Engineer: The target is Rsd, a regulator of the RNA polymerase sigma(70) subunit, from Alteromonadales: MLSRNQEAKQRWGGQDQAIDRWLEERQLLLVQYCKLLGLPPYTENKGQLPSLENIHEFCETLVDYVSAGHFELYDRISEQAQSIDPKSKQVAEQVYPLIAVTTEAALKFNDTYGDAESDEQLKHFDADLSAVGEAIEARLELEDKLLQLLSHGELIEENTL

The starting binder is a nanobody: QVQLQESGGGLVQPGGSLRLSCAASGDISGVLYMGWYRQAPGHQRELVAVKLRSGRVFYTESVKGRFTISRDNARKMVYLQMNSLKPEDTAVYYCNASLRPTPDPDDPRYAYWGQGTQVTVSS

The predicted pose of the binder on its target:
Amino acid sequence: MLSRNQEAKQRWGGQDQAIDRWLEERQLLLVQYCKLLGLPPYTENKGQLPSLENIHEFCETLVDYVSAGHFELYDRISEQAQSIDPKSKQVAEQVYPLIAVTTEAALKFNDTYGDAESDEQLKHFDADLSAVGEAIEARLELEDKLLQLLSHGELIEENTL
Amino acid sequence: QVQLQESGGGLVQPGGSLRLSCAASGDISGVLYMGWYRQAPGHQRELVAVKLRSGRVFYTESVKGRFTISRDNARKMVYLQMNSLKPEDTAVYYCNASLRPTPDPDDPRYAYWGQGTQVTVSS
């Protein structure tokens, strides 16, 4: 997930303020997810229970991320849909329902853990964190397809590969 | 089920100010964000401002620095303070509450709308 976002930043970063802001929000989400898992560079968290503070912080960022995507990307594609080709419109129409499934997974995770006050409420946390991680990964792939539509529509430029 | 009622529209001179209010009733526990859209005659409905549950806000570019969205969660109210109004701001303004991000904000399965309030900025 982090390496995917680094590639997206290399491809589209520095060209558009809204896209830059969105990729930074994605970066923050992924860093917080890795922190909960105890992945490098957060290996000092491995073997410790996740703090409720870190869980709540992740949930807040997660809900913001899935809500903000509409205002950072999807509205721009919808406005442009009147001027883009039929193939690009078809791709967007196929992608949006799939993104909605990942939104529901994120909201379900937040419903369970966003207000958690005790370690007893974390009984299934590892499995639920893994499941929401899969939804996040699927969402990033779908969102990168939408970014490609914007670059072909001349709203953003790709950096040199 | 969510019901939204707008108020505060009217006629104002260029450079003037208005404050729109939106009262929400019903169960808003599933709402991701609340905000304001507007529609001028012959145009599609466009986003003006939205406020997420976290307090984060988004504005369309043409209103940045002039409009401010605020929210009173205890009273289930959302407000739009509109300053430095221009003739281009003339439209019907709709309060919106959305259950999920959607590329079509008119999809009735996922969005609630008020009836709208007219804002007219005289030239």

How does it sit?

Analyst: Both structures and binding changes here are computed, not measured. Numbering is sequential along each chain, not an antibody scheme. Binder Y33, L47, V50, L52 and F58 surround the target's helical F71. In CDR2, S54 hydrogen-bonds to target D64, and R56 forms salt bridges with target E25 and E72. CDR3 reaches target H70 and Y96.

Engineer: What does S98A do? This CDR3 serine has no lasting target contact.

Analyst: Predicted affinity increases, and this design becomes the template. Alanine has no lasting contact either, so direct interactions don't explain the gain.

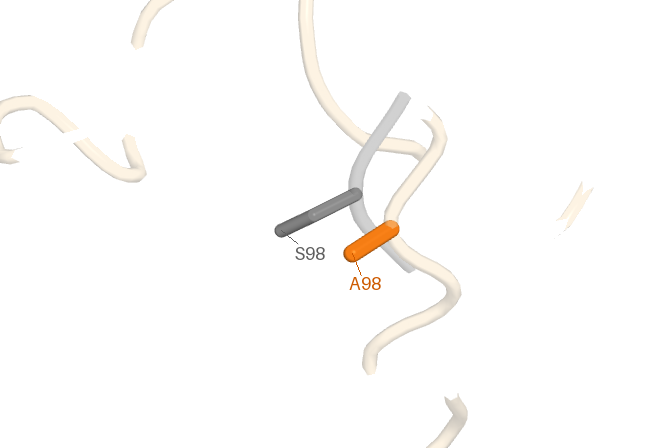
S98A, with the old side chain gray and the new orange; target residues, blue in other close-ups, are too distant to appear. Only one of the repeated predictions is pictured each time, with dashes for its possible hydrogen bonds; the discussion ignores those that don't recur across predictions.

Engineer: And L99K with P103R? In CDR3, L99 has no regular partner, while P103 rests against target Y96.

Analyst: The pair is predicted to be neutral, so the template stays. R103 still meets Y96, and K99 finds no partner. CDR2 gains some contacts and loses others, which may cancel out.

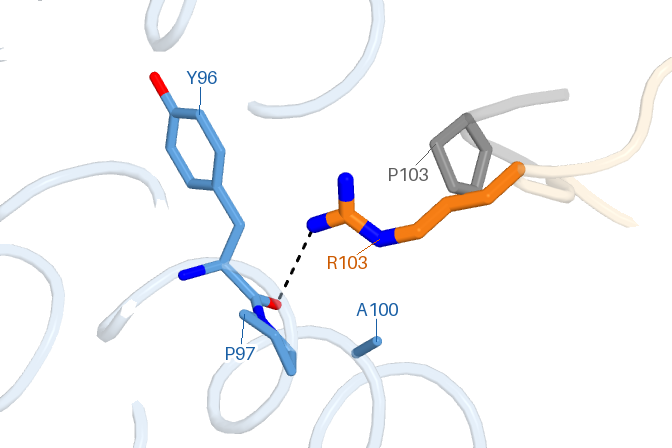
P103R near target Y96, P97 and A100, with the old binder laid onto the new pose.

Engineer: What about P103R alone, replacing that proline against target Y96?

Analyst: It is inferior by the score. The binder has no reliable placement, so the cause is unclear, though losing proline may loosen the loop.

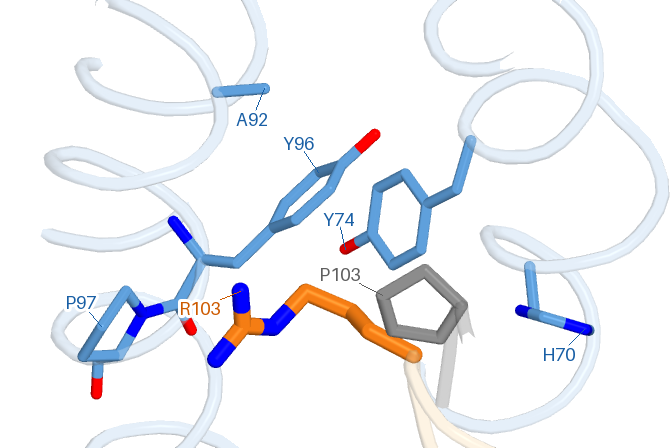
P103R overlaid on the earlier pose, near target H70, Y74 and Y96.

Engineer: How about V50F with R100I? V50 touches target F71, and in the template, CDR3's R100 lies against target L107 and pairs with E104.

Analyst: Predicted affinity decreases sharply, leaving no dependable binding geometry. Crowding at F71 or losing the salt bridge could be responsible.

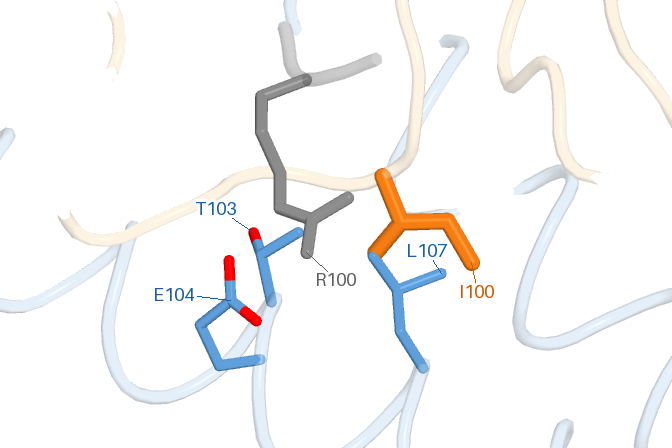
R100I overlaid on the earlier pose, near target T103, E104 and L107.

Engineer: And F58L? That CDR2 ring contacts target A68, F71 and E72.

Analyst: The edit is predicted to be deleterious. Its contacts are uncertain, but leucine probably covers this helical surface less well than a flat aromatic ring.

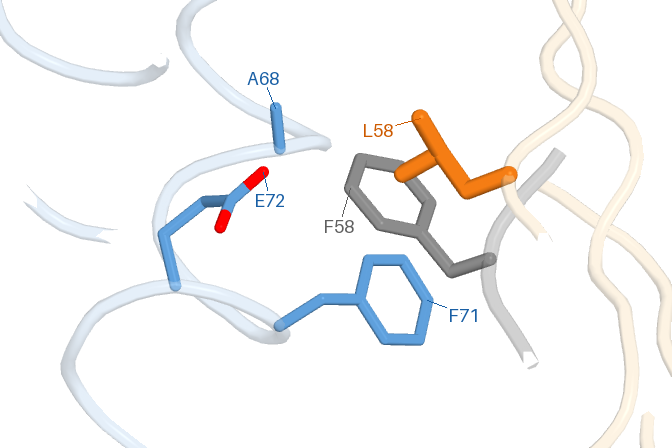
F58L beside target A68, F71 and E72.

Engineer: What does R100K do, where arginine meets target E104 and L107?

Analyst: Predicted affinity decreases greatly, and the complex is poorly defined. Positive charge alone seems insufficient; arginine's reach and broad hydrogen-bonding tip may matter.

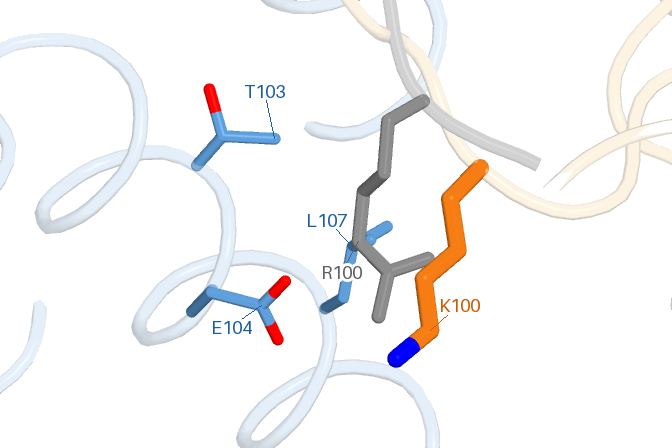
R100K beside target T103, E104 and L107.

Engineer: How do P101Y and P103V fare together? These prolines touch target H70 and Y96, respectively.

Analyst: The design is far inferior by the score, with no convincing placement. Removing both rings may disrupt CDR3's shape, but neither edit can be singled out.

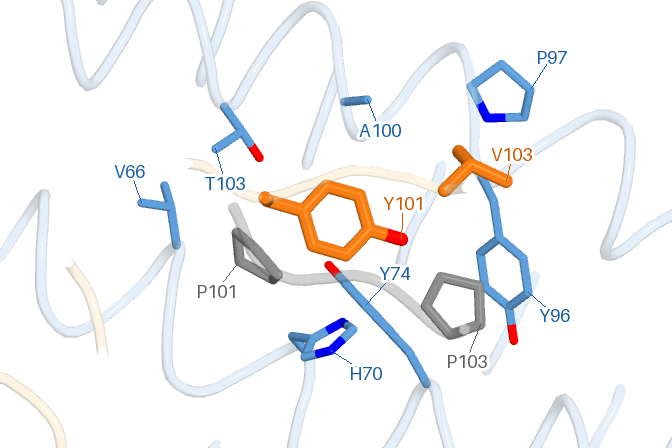
P101Y and P103V near target H70, Y74 and Y96.

Engineer: And P101E by itself, at that contact with target H70?

Analyst: It is predicted to be strongly deleterious. No trustworthy structure emerges, but both replacements of P101 are consistent with a need for a compact, rigid residue.

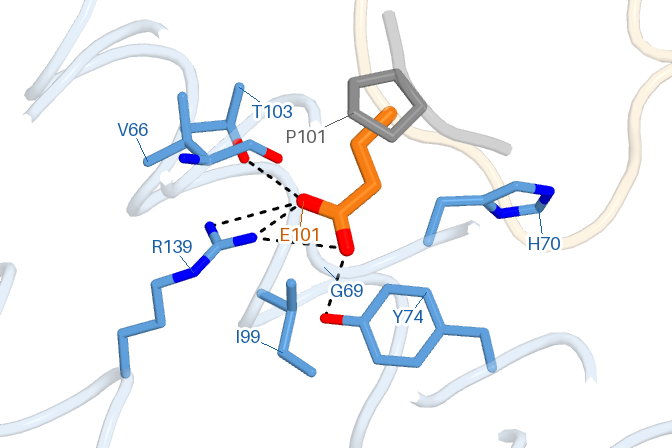
P101E near target V66, H70 and T103.

Engineer: In CDR2, what about V50I with L52E? V50 meets target F71, and L52 meets target S67 and A68.

Analyst: Predicted affinity decreases steeply, and the docking is uncertain. Glutamate might be repelled by target D64, or isoleucine might crowd F71.

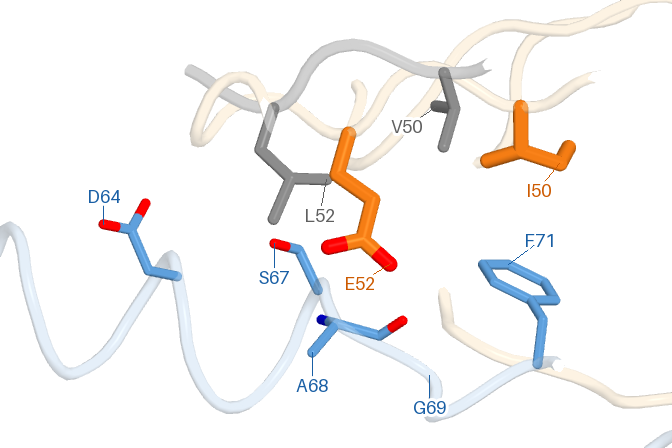
V50I and L52E near target D64, S67, A68 and F71.

Engineer: And Y33L with F58L? CDR1's Y33 touches target S67 and F71, while F58 spans target A68, F71 and E72.

Analyst: By the score, this is far inferior, and the binder's position is unresolved. The drop exceeds that of F58L alone, suggesting the tyrosine also contributes.

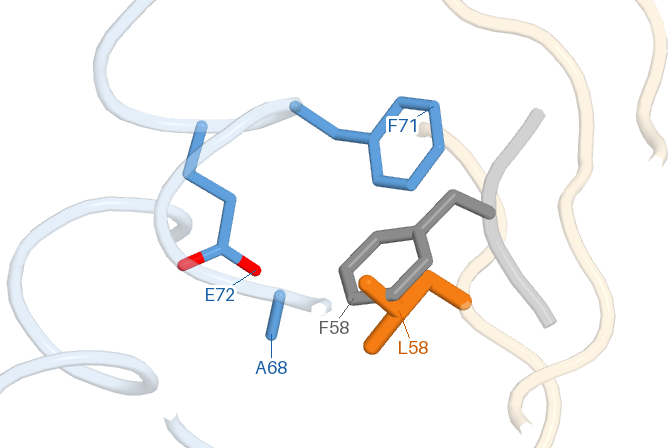
F58L from this pair, with target A68, F71 and E72.

Engineer: What does P103W do at the proline facing target Y96?

Analyst: Predicted affinity is essentially unchanged, so the template still carries only S98A. Tryptophan touches target Y74 as well as Y96, but the broader contact brings no evident benefit.

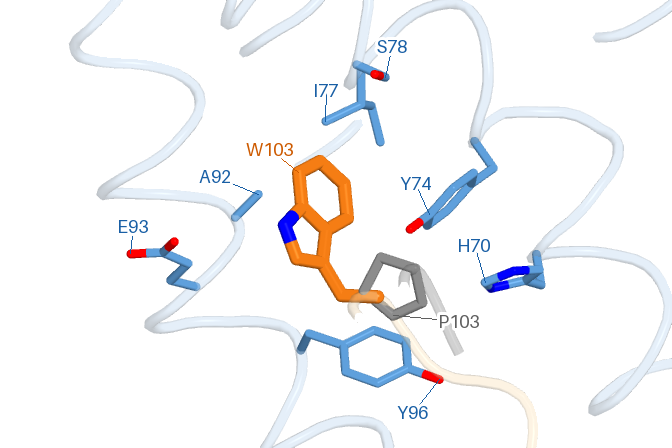
P103W near target H70, Y74 and Y96.

Engineer: How about P103R with P108S? P103 rests on target Y96; P108, also in CDR3, has no stable partner.

Analyst: Predicted affinity increases greatly, and both edits join the template. R103 now lies against target H70 and forms a salt bridge with D75, while S108 has no lasting contact. Binder Y33 gains a hydrogen bond to target S67, binder R53 a salt bridge with D115, and binder S54 a contact with E60. Binder L32, L52 and R56 give up interactions with target L107, A68 and D64, respectively. Since P103R alone is inferior, P108S may free the loop to position the arginine; its effect without R103 is unknown.

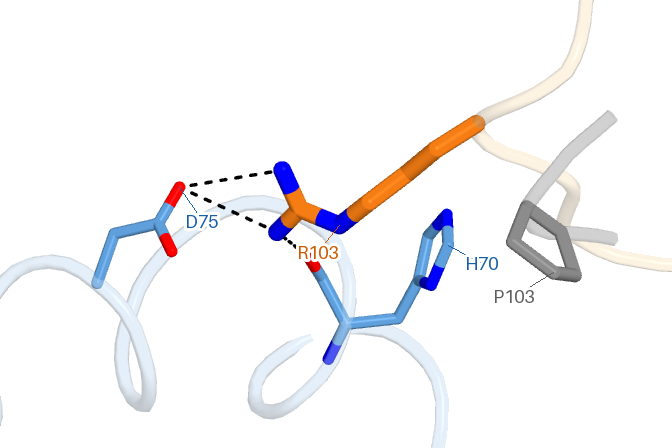
P103R with target H70 and D75, the old binder laid onto the new pose.

Engineer: What about R53T with T102R? CDR2's R53 pairs with target D115, and CDR3's T102 grazes target H70.

Analyst: Together they are predicted to be highly deleterious, with no settled arrangement. Losing the charge pair or adding bulk near H70 could explain it.

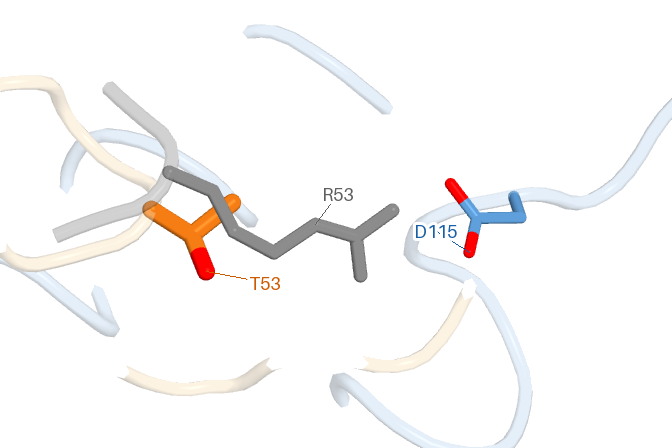
R53T overlaid on the earlier pose, beside target D115.

Engineer: And Y33L with S54N? Y33 hydrogen-bonds to target S67 and touches F71; S54 hydrogen-bonds to target D64 and touches E60.

Analyst: Predicted affinity decreases markedly. The new contacts can't be assigned, but leucine lacks tyrosine's ring and hydroxyl, and asparagine may not fit serine's space.

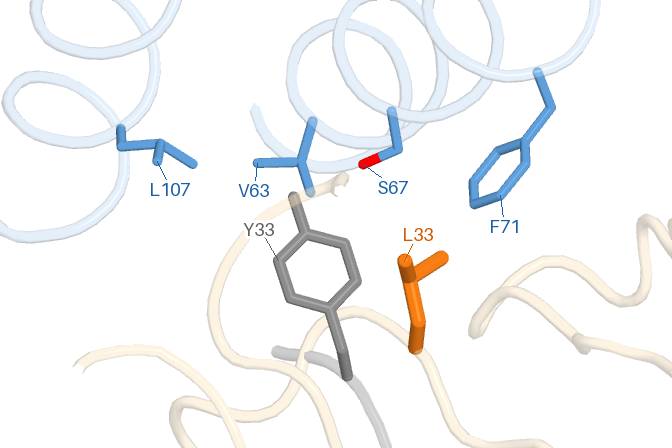
Y33L near target V63, S67, F71 and L107.

Engineer: How do Y33W and L52V fare? Y33 has those same partners, and L52 now lies against target D64.

Analyst: The design is much inferior by the score and lacks a clear binding mode. Tryptophan is aromatic but has no hydroxyl for target S67; valine's shorter reach could also matter.

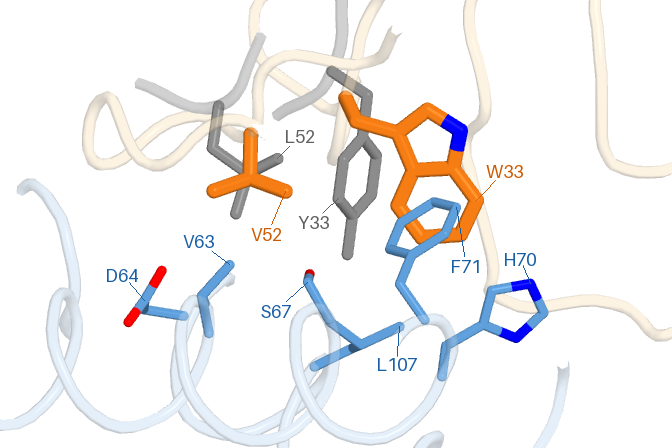
Y33W and L52V near target D64, S67 and F71.

Engineer: What about L32M with R53N? CDR1's L32 brushes target L107 and N110, while R53 pairs with target D115.

Analyst: Predicted affinity decreases heavily, and placement is unreliable. Both designs that neutralize R53 suffer, hinting that its salt bridge matters, though neither isolates it.

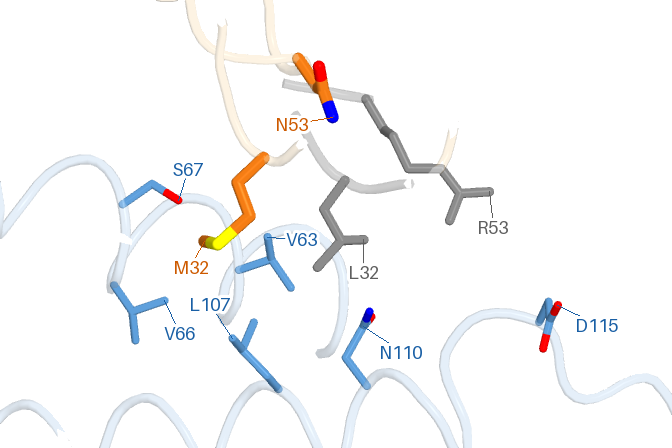
L32M and R53N near target L107, N110 and D115.

Engineer: And V57A in CDR2 with L99K in CDR3? Neither original residue consistently touches the target.

Analyst: This is predicted to be neutral, and the template stays. A57 has no partner, K99 only skims target L107, and binder R56 gains a salt bridge with target E72. Both edited positions seem peripheral.

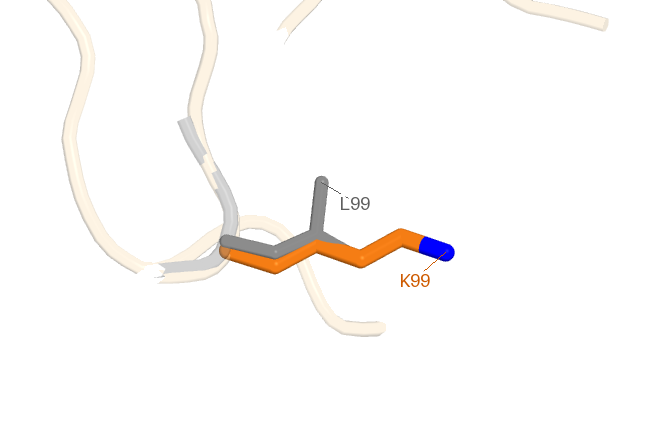
L99K, with no target residue close enough to draw.

Engineer: What does R56G do? The arginine pairs with target E25 but sits near the positive R21.

Analyst: It is far inferior by the score, with no well-defined complex. Losing the salt bridge and loosening CDR2 probably outweigh any relief from repulsion.

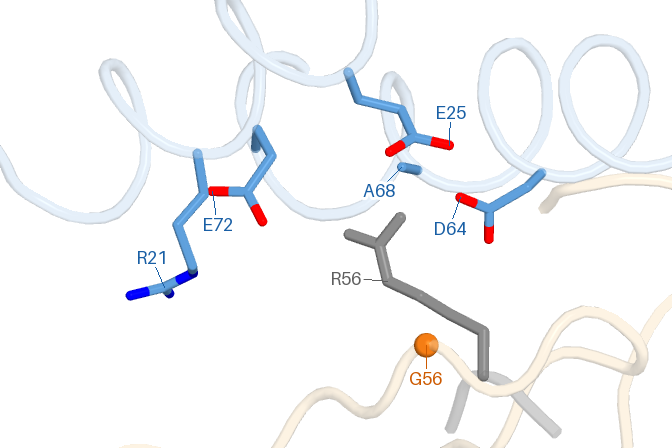
R56G near target R21, E25, D64 and E72.

Engineer: Which design is best overall?

Analyst: The one carrying S98A, P103R and P108S, which has a confidently modelled interface and is far superior to the start by the score: QVQLQESGGGLVQPGGSLRLSCAASGDISGVLYMGWYRQAPGHQRELVAVKLRSGRVFYTESVKGRFTISRDNARKMVYLQMNSLKPEDTAVYYCNAALRPTRDPDDSRYAYWGQGTQVTVSS

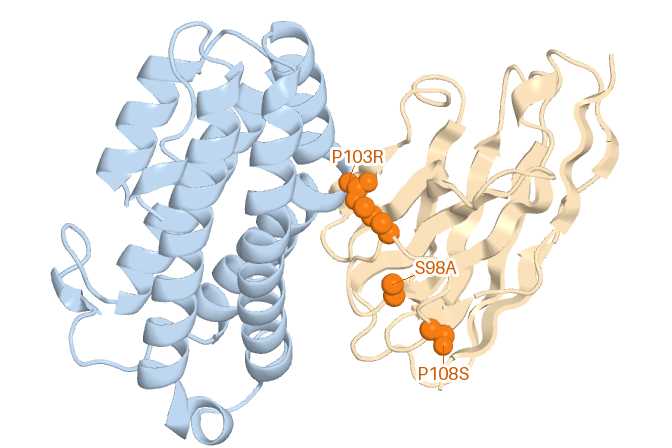
The final complex, target pale blue and binder pale orange, with S98A, P103R and P108S as orange spheres.

Engineer: So what does this target want from a binder?

Analyst: The predictions favor a hydrophobic cluster around target F71, with tyrosine at binder position 33, phenylalanine at 58, aliphatic L47 and V50, and proline at 101. Around it, they favor arginines facing acidic target residues: R53 to D115, R56 to E25, R100 to E104 and D111, and R103 to D75, the last seen only alongside P108S. Small side chains seem to suit binder positions 98 and 54, where serine hydrogen-bonds to target D64.

Single edits argue against lysine at 100, glutamate at 101, glycine at 56 and leucine at 58. Changing binder Y33, V50, L52, R53 or S54 also looks risky, though that evidence comes only from paired edits.